# Shaping an antibody against a 4-fold beta flower protein

A loop phenylalanine, met by both antibody chains, marks the binding site on the target, a bacterial 4-fold beta flower domain-containing protein. All complexes here are models, and the binding outcomes are computed from them rather than measured.

Target: MSQETLFDANGTPIAYIDYDDEQTIYSFSGKPLAYIEDDHIYGFNGKHLGWFEDGVLWEHSGLKAGFIQATSPTFVKFEPFKGFKQFKPFKGFKSFAPFKPFKKTGHIAGSLEAWLENGRA

Starting antibody Fv: VH: QVQLQESGAELMKPGASVKLSCKTSGYTFKSYEIEWLKQRPGHGLEWVGEISPRYGIAKYNEKFKGRATFTADTSSNMAYMQLSSLTTEDSAIYYCARNENEDNAGMAYWGQGTSVTVSS VL: DIVMTQSPSSLSVSAGEKVTLSCKSSQSLLLEKYGENYLAWYQQKPGQAPKLLIYGASIRASGVPDRFTGSGSGTDFTLTISSVQAEDLAVYYCQNYYTTLATFGAGTKLELK

Backbone model:
């Protein structure tokens, strides 16, 4: 698998993981938003955003920030065409990753897009 | 070359269960969902549901929920659909298909179809 | 569910004629965030599986002749065959793939006079 689409709780495609490109998370316009190291999600500013585990993006309180197609709570909308990838910024110094919280059944109050944007340099 | 090969025709009685198979080749089986579709004359094509072979997670059209069960065997690159409590309305051709997930494209790859006939 | 309505149900034409097939959806298939339509057209000949002709409302699938043109946006879509050939005799289906809950029109049967 070279790429995987990430959806918000409404089934809207927001971003994708490129496993062959250092597990970078891109917007569909090609903006580098974040990257995955092991199961940790980091922004390019060095912020730890959460974890990618079992097809779900988990944020620090244990709420679900986003989904792959298989784990989505709804039938997902199809992904758009991908724009050209922008140049990746240098990775900032990584913050300390907290311990994983107890997983909750609820979703984040904000948008997946805004959550990923929090990590941009 | 992507290929989906379906099992042979089935003759069934009402109330029975049938298990259809879809053998895949020419791509990484775990990387793509398998779609199942039903086609009856006069009713067109209906989406039955899909399975993610990587995660073993299935989603069903509400019309078939509780009667259809999807499974996948990643060691043999096989997807299966089991349909229980058969009625004559289940008589149809059943297809497995695969989307092109890396582009905005429809169902690009189809099996040849399996005819299921339910009669008393 | 998104209802797909095709018209006409059948059409009889002479070889070389231009044909236009209509497909209407009960909801918009335009994902406004990205400006893309999620409408496909399929050709199905007797005894065969459907073959993808058009996706994204207007993009020809690989190997599909230039005489097939998809157009439209939102809820109204058209498949045009500019010069019908004998090999184009088939049933044509439109399909919503706005979500993975796919729905299909009832089909348009194309016959030669």
């Amino acid at each position: 698998m070279s790429q995987e689409t990430l959806f918000d709780a409404n089934g809207t495609p927001i971003a994708y993981i490129d496993y062959d490109d250092e597990q970078t998370i891109y917007s569909f316009s090609g903006k580098p938003l974040a990257y995955i190291e092991d199961d940790h999600i980091y922004g390019f500013n060095g912020k730890h955003l959460g974890w990618f585990e079992d097809g779900v993006l988990w944020e620090h309180s244990g709420l679900k920030a986003g989904f792959i197609q298989a784990t989505s709570p709804t039938f997902v909308k199809f992904e758009p065409f991908k724009g050209f990838k922008q140049f990746k910024p240098f990775k900032g110094f990584k913050s300390f990753a907290p311990f994983k919280p107890f997983k909750k059944t609820g979703h984040i109050a904000g948008s997946l897009e805004a959550w990923l944007e929090n990590g941009r340099a | 070359q992507v290929q989906l090969q379906e099992s042979g025709a089935e003759l069934m009685k009402p109330g029975a269960s049938v298990k259809l198979s879809c053998k895949t080749s020419g791509y990484t089986f775990k990387s793509y969902e398998i779609e199942w579709l039903k086609q009856r004359p006069g009713h067109g094509l209906e989406w039955v549901g899909e399975i993610s072979p990587r995660y073993g997670i299935a989603k069903y059209n509400e019309k078939f929920k509780g009667r259809a069960t999807f499974t996948a065997d990643t060691s043999s690159n096989m997807a299966y659909m089991q349909l229980s409590s058969l009625t004559t309305e289940d008589s149809a051709i059943y297809y497995c298909a695969r989307n092109e997930n890396e582009d905005n494209a429809g169902m690009a790859y189809w099996g040849q179809g399996t005819s299921v006939t339910v009669s008393s | 569910d998104i209802v797909m309505t095709q018209s006409p149900s059948s059409l009889s034409v002479s070889a070389g004629e231009k044909v236009t097939l209509s497909c209407k959806s009960s909801q918009s298939l335009l994902l406004e965030k990205y400006g893309e339509n999620y409408l496909a057209w399929y050709q199905q000949k007797p005894g065969q599986a459907p073959k993808l002709l058009i996706y994204g409302a207007s993009i020809r699938a690989s190997g599909v002749p230039d005489r097939f043109t998809g157009s439209g946006s939102g809820t109204d879509f058209t498949l045009t065959i500019s010069s019908v050939q004998a090999e184009d005799l088939a049933v044509y289906y439109c399909q919503n793939y706005y979500t993975t809950l796919a729905t299909f029109g009832a089909g348009t049967k194309l016959e030669l006079k």

Numbering runs sequentially along each chain. Antibody residues carry H: (heavy) or L: (light), while target residues, such as that phenylalanine, Phe78, have no prefix. The starting antibody is the first lead.

## Design 1

What happens with H:S31W in CDR-H1 and H:M107Q in CDR-H3?

Prediction: The pair is predicted to boost binding, and this design becomes the current lead. H:Trp31 loses serine's hydrogen bond to the Met1 backbone but spreads over Met1, Ser2 and Tyr19, while H:Arg54 gains a salt bridge with Glu4. Neither H:Met107 nor H:Gln107 contacts the target steadily. The broader packing may help, though neither replacement is tested alone.

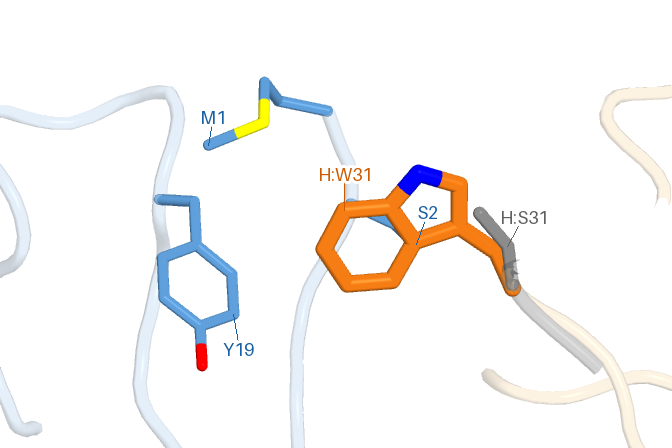
H:S31W, with the old side chain gray, the new one orange, and target residues Met1, Ser2 and Tyr19 blue. These views use one predicted model apiece and draw its polar contacts as dashes; the text follows the consensus of the predictions, so the two can differ.

## Design 2

How do H:S52G in CDR-H2 and L:Y34D in CDR-L1 fare?

Prediction: This design is expected to be a far weaker binder and is set aside. L:Tyr34 hydrogen-bonds to the Pro13 backbone and lies against Pro13, Phe28 and Pro80, whereas aspartate only grazes Pro80. The L:Lys33 salt bridge with Glu113 also disappears, as does H:Ser52's faint contact with Ala70. A short, charged side chain probably suits the nonpolar patch poorly, although the glycine may contribute.

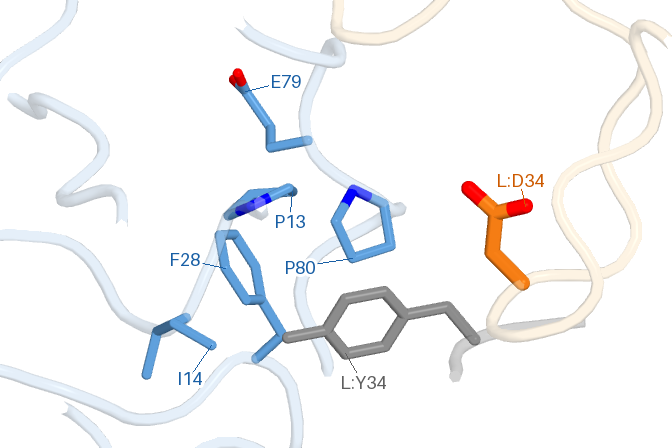
L:Y34D with target residues Pro13, Phe28 and Pro80.

## Design 3

What follows from L:L31M in CDR-L1 and L:Y98F in CDR-L3?

Prediction: Computed binding is about the same, so the current lead stays. Methionine meets Pro13 and Lys77 just as leucine does. L:Phe98 still rests against Lys77, and its hydrogen bond with Phe78 joins the backbones, needing no hydroxyl.

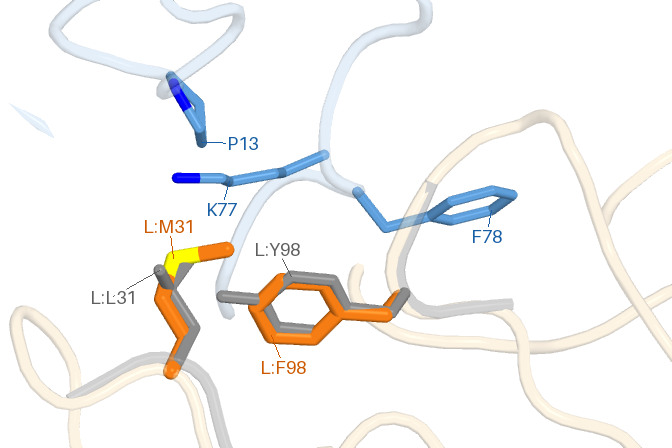
L:L31M and L:Y98F with target residues Pro13, Lys77 and Phe78.

## Design 4

What does H:S52W do in CDR-H2?

Prediction: It is predicted to diminish binding and is dropped. Serine only brushes Ala70, while tryptophan presses against Gln69 and Ala70. H:Tyr55 gains a hydrogen bond to Glu4, but H:Glu33 loses contact with Gln69. The bulky ring may disturb its neighbours.

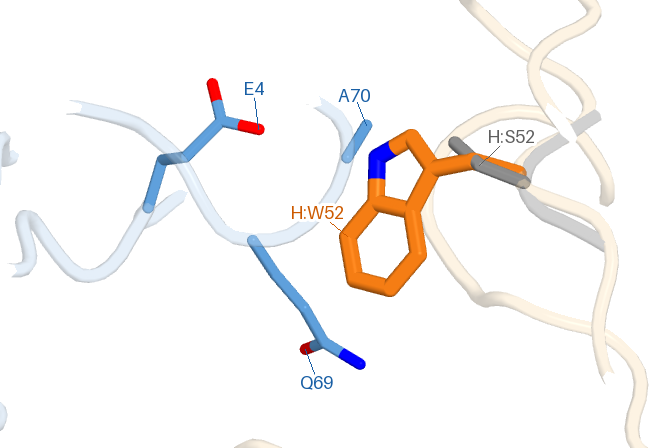
H:S52W with target residues Glu4, Gln69 and Ala70.

## Design 5

How does L:T100I in CDR-L3 compare?

Prediction: It is superior by the score and is carried forward. Isoleucine keeps threonine's backbone hydrogen bond with Val76 and its contact with Phe78, and also reaches Phe75. Elsewhere, H:Lys59 meets Ala70 and L:Leu31 leaves Lys77. A larger, fully nonpolar side chain plausibly fits these aromatic rings better.

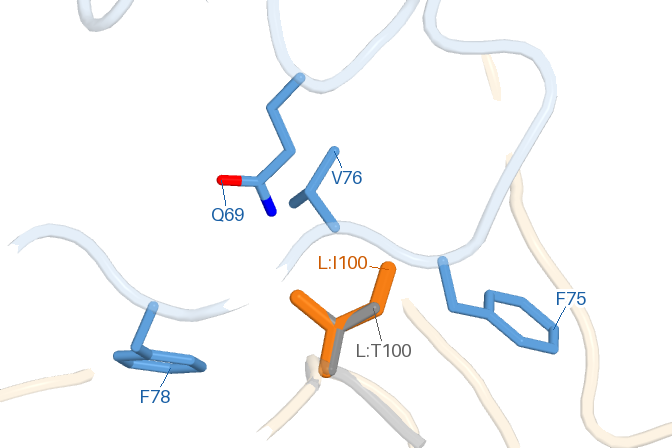
L:T100I with target residues Phe75, Val76 and Phe78.

## Design 6

What about L:I100V at the same position?

Prediction: A weaker binder is expected, so isoleucine stays. Valine retains the same partners, Phe75, Val76 and Phe78, so the contacts do not explain the drop. Being one carbon smaller, it may fill the space less snugly.

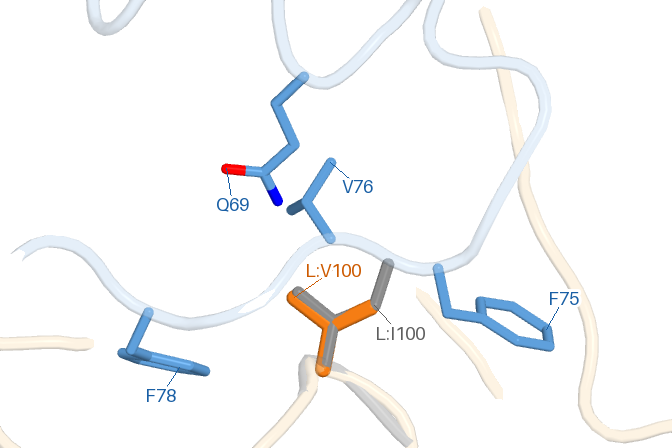
L:I100V with target residues Phe75, Val76 and Phe78.

## Design 7

What is the effect of H:E50S in CDR-H2?

Prediction: The design is about level by the score and is not adopted. Glutamate hydrogen-bonds to Gln69, which serine scarcely reaches, and L:Leu31 regains Lys77. That hydrogen bond seems to offer little net benefit, perhaps because water can substitute.

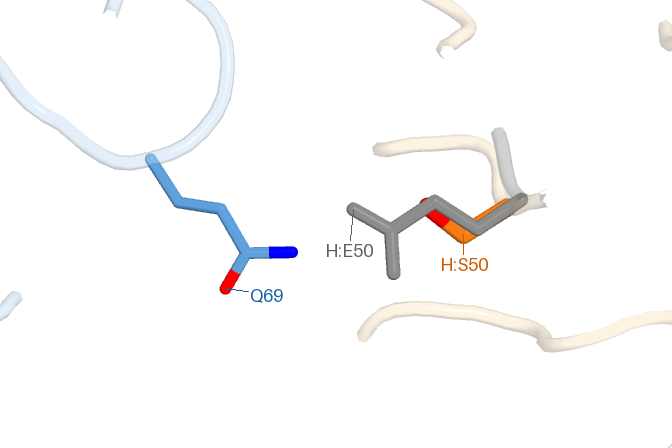
H:E50S with target residue Gln69.

## Design 8

How do H:Y55G in CDR-H2 and L:T99A in CDR-L3 perform?

Prediction: The design is far inferior by the score and is discarded. In the current lead, H:Tyr55 hydrogen-bonds to Glu4 and covers Ile68 and Ala70, while L:Thr99 sits against Phe75, Val76 and Lys77. The variant cannot be placed reliably on the target, so its contacts are unknown. Trimming both side chains probably removes useful packing, but either could dominate.

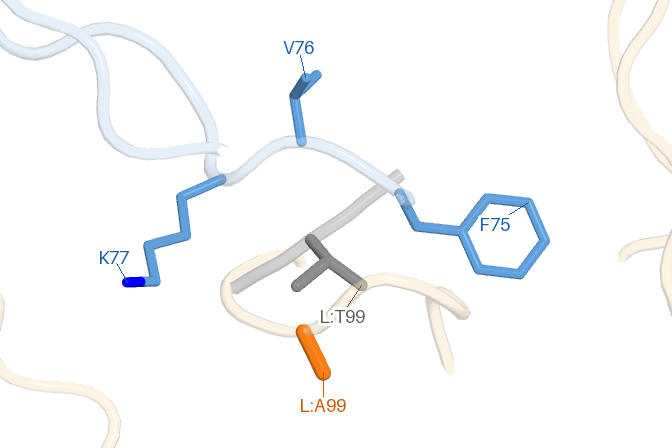
L:T99A laid onto the earlier design's pose, with target residues Phe75, Val76 and Lys77.

## Design 9

What comes of H:I57F in CDR-H2?

Prediction: Modelled binding hardly changes, and isoleucine is retained. Phenylalanine keeps the Ala70 contact and adds Thr71. Meanwhile H:Asn104 reaches Pro80 and H:Lys59 loses Ala70, so gains and losses may cancel.

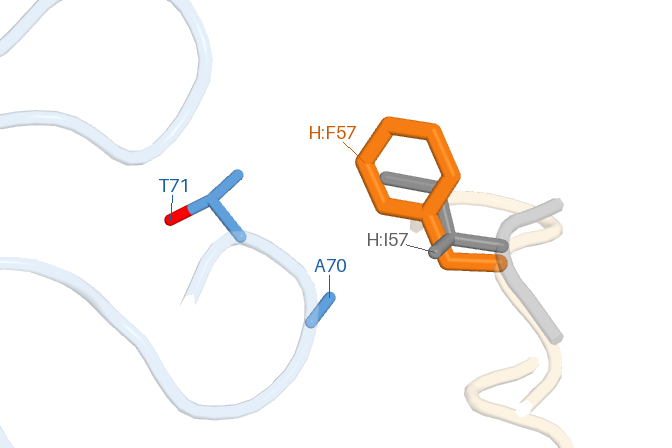
H:I57F with target residues Ala70 and Thr71.

## Design 10

How does H:A105K in CDR-H3 fare?

Prediction: It is expected to give a stronger binder, which becomes the current lead. Alanine just grazes Phe78, and lysine has no stable target contact. However, H:Asn101 and H:Glu102 gain hydrogen bonds to Glu79 and Ser2, respectively. H:Tyr55 trades Ala70 for Asp54, and H:Asp103 and L:Tyr55 leave Phe81. The benefit appears indirect, perhaps through a rearranged loop.

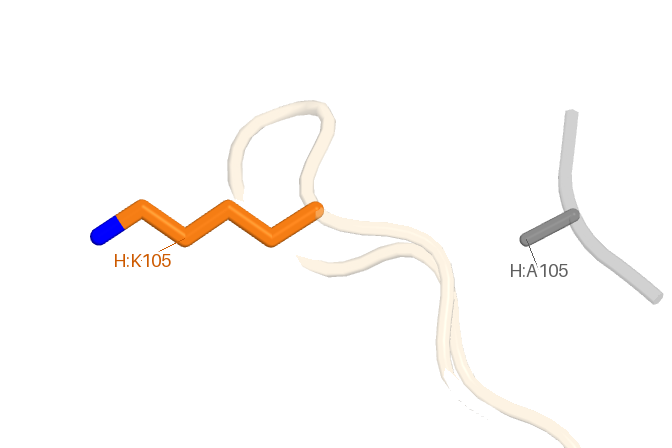
H:A105K, with the old binder laid onto the new pose and no target residue near enough to draw.

## Design 11

What does L:Y98F do on its own?

Prediction: Binding is expected to be essentially unchanged, and tyrosine stays. Either ring lies against Lys77, with the backbone hydrogen bond to Phe78 intact. As in design 3, the hydroxyl looks dispensable.

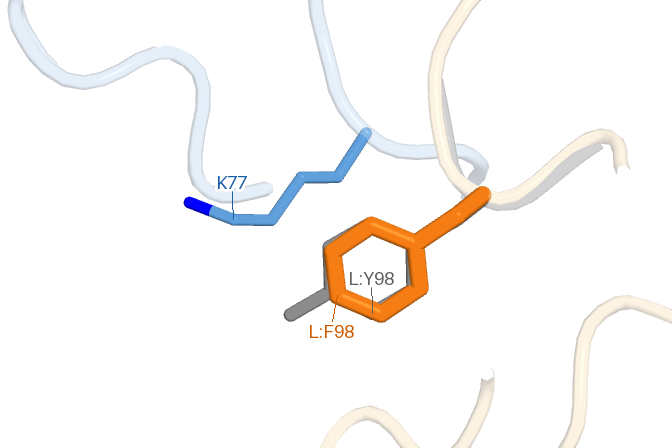
L:Y98F with target residue Lys77.

## Design 12

What happens with H:I57V in CDR-H2 and L:Y38V in CDR-L1?

Prediction: These replacements are predicted to diminish binding and are not kept. H:Val57 has only a faint version of isoleucine's Ala70 contact. L:Val38 still meets Phe78 but loses tyrosine's hydrogen bond to that backbone and its contact with Glu79. L:Leu31 and L:Tyr34 also leave Pro13. Shorter reach at either position could be responsible.

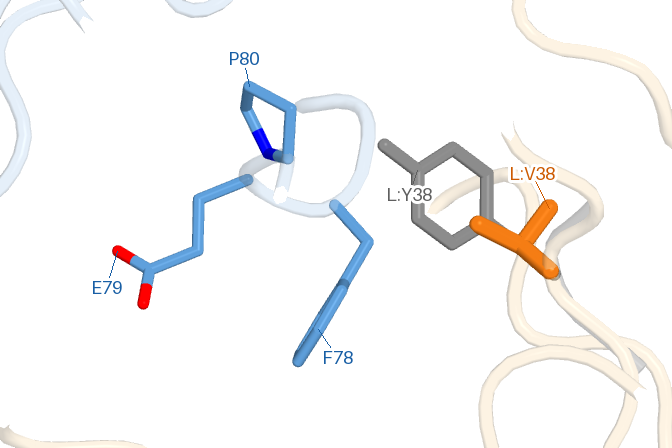
L:Y38V with target residues Phe78, Glu79 and Pro80.

## Design 13

How do H:Y55E in CDR-H2 and H:N104F in CDR-H3 compare?

Prediction: A much weaker binder is expected, and the current lead stands. H:Tyr55 touches Asp54 and Ile68 and hydrogen-bonds to the Gly55 backbone, whereas glutamate only rests against Ile68 and Ala70. H:Asn104 contacts Phe81 and Lys82 and hydrogen-bonds to the latter's backbone, but phenylalanine finds no steady partner. The H:Asn101 and H:Glu102 hydrogen bonds vanish, though H:Lys105 gains a salt bridge with Glu79. Negative charge near Asp54, a disturbed CDR-H3, or both may be at fault.

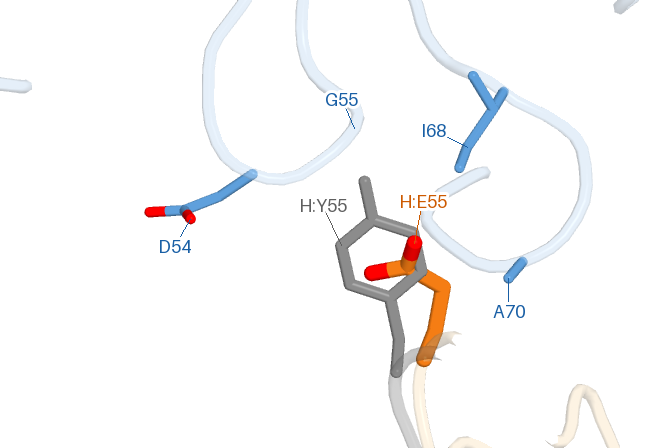
H:Y55E with target residues Asp54, Gly55, Ile68 and Ala70.

## Design 14

What follows from H:R54Y in CDR-H2 and H:N104W in CDR-H3?

Prediction: The design is inferior by the score and is set aside. Arginine's salt bridge with Glu4 and asparagine's hold on Phe81 and Lys82 are lost, and neither new ring engages the target steadily. Hydrogen bonds to Gln69, Glu79 and Ser2 go too. Aromatic bulk seems a poor substitute for these polar contacts, though the two effects cannot be separated.

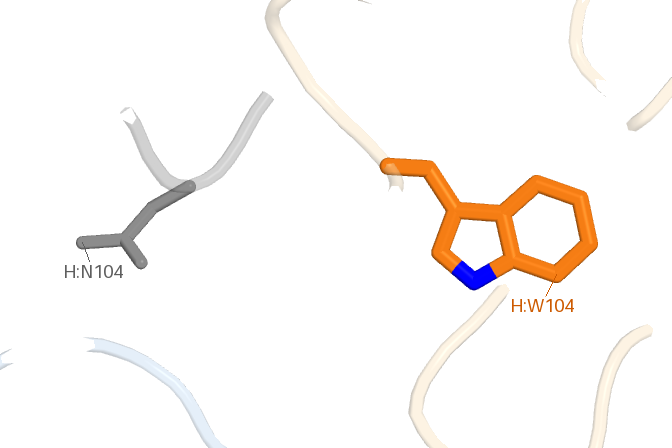
H:N104W, with the old binder laid onto the new pose and no target residue near enough to draw.

## Which design is best overall?

Design 10, carrying H:S31W, H:A105K, H:M107Q and L:T100I, is far superior to the start by the score, and its interface is modelled with confidence.

Final sequence: VH: QVQLQESGAELMKPGASVKLSCKTSGYTFKWYEIEWLKQRPGHGLEWVGEISPRYGIAKYNEKFKGRATFTADTSSNMAYMQLSSLTTEDSAIYYCARNENEDNKGQAYWGQGTSVTVSS VL: DIVMTQSPSSLSVSAGEKVTLSCKSSQSLLLEKYGENYLAWYQQKPGQAPKLLIYGASIRASGVPDRFTGSGSGTDFTLTISSVQAEDLAVYYCQNYYTILATFGAGTKLELK

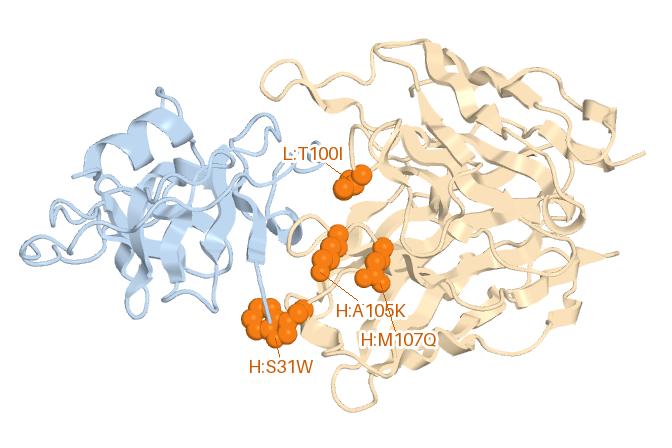
The final complex, with the target pale blue, the binder pale orange, and side chains that differ from the start as orange spheres.

## What does this target want from a binder?

The predictions favor nonpolar packing and hydrogen bonds to the backbone along the target loop from Phe75 to Lys82. L:Ile100 suits it better than threonine or valine, and H:Lys105 seems to help indirectly. H:Trp31, over Met1, is favored together with H:Gln107.

On the evidence of paired replacements only, the predictions also favor keeping the hydrogen-bonding rings of L:Tyr34, L:Tyr38 and H:Tyr55, the compact amide of H:Asn104, the positive charge of H:Arg54, and the packing of L:Thr99. H:Ser50, H:Phe57, L:Met31 and L:Phe98 appear tolerated without gain. The models argue against tryptophan in place of H:Ser52 and, less directly, against short or acidic substitutes for those tyrosines and large aromatics in place of H:Asn104.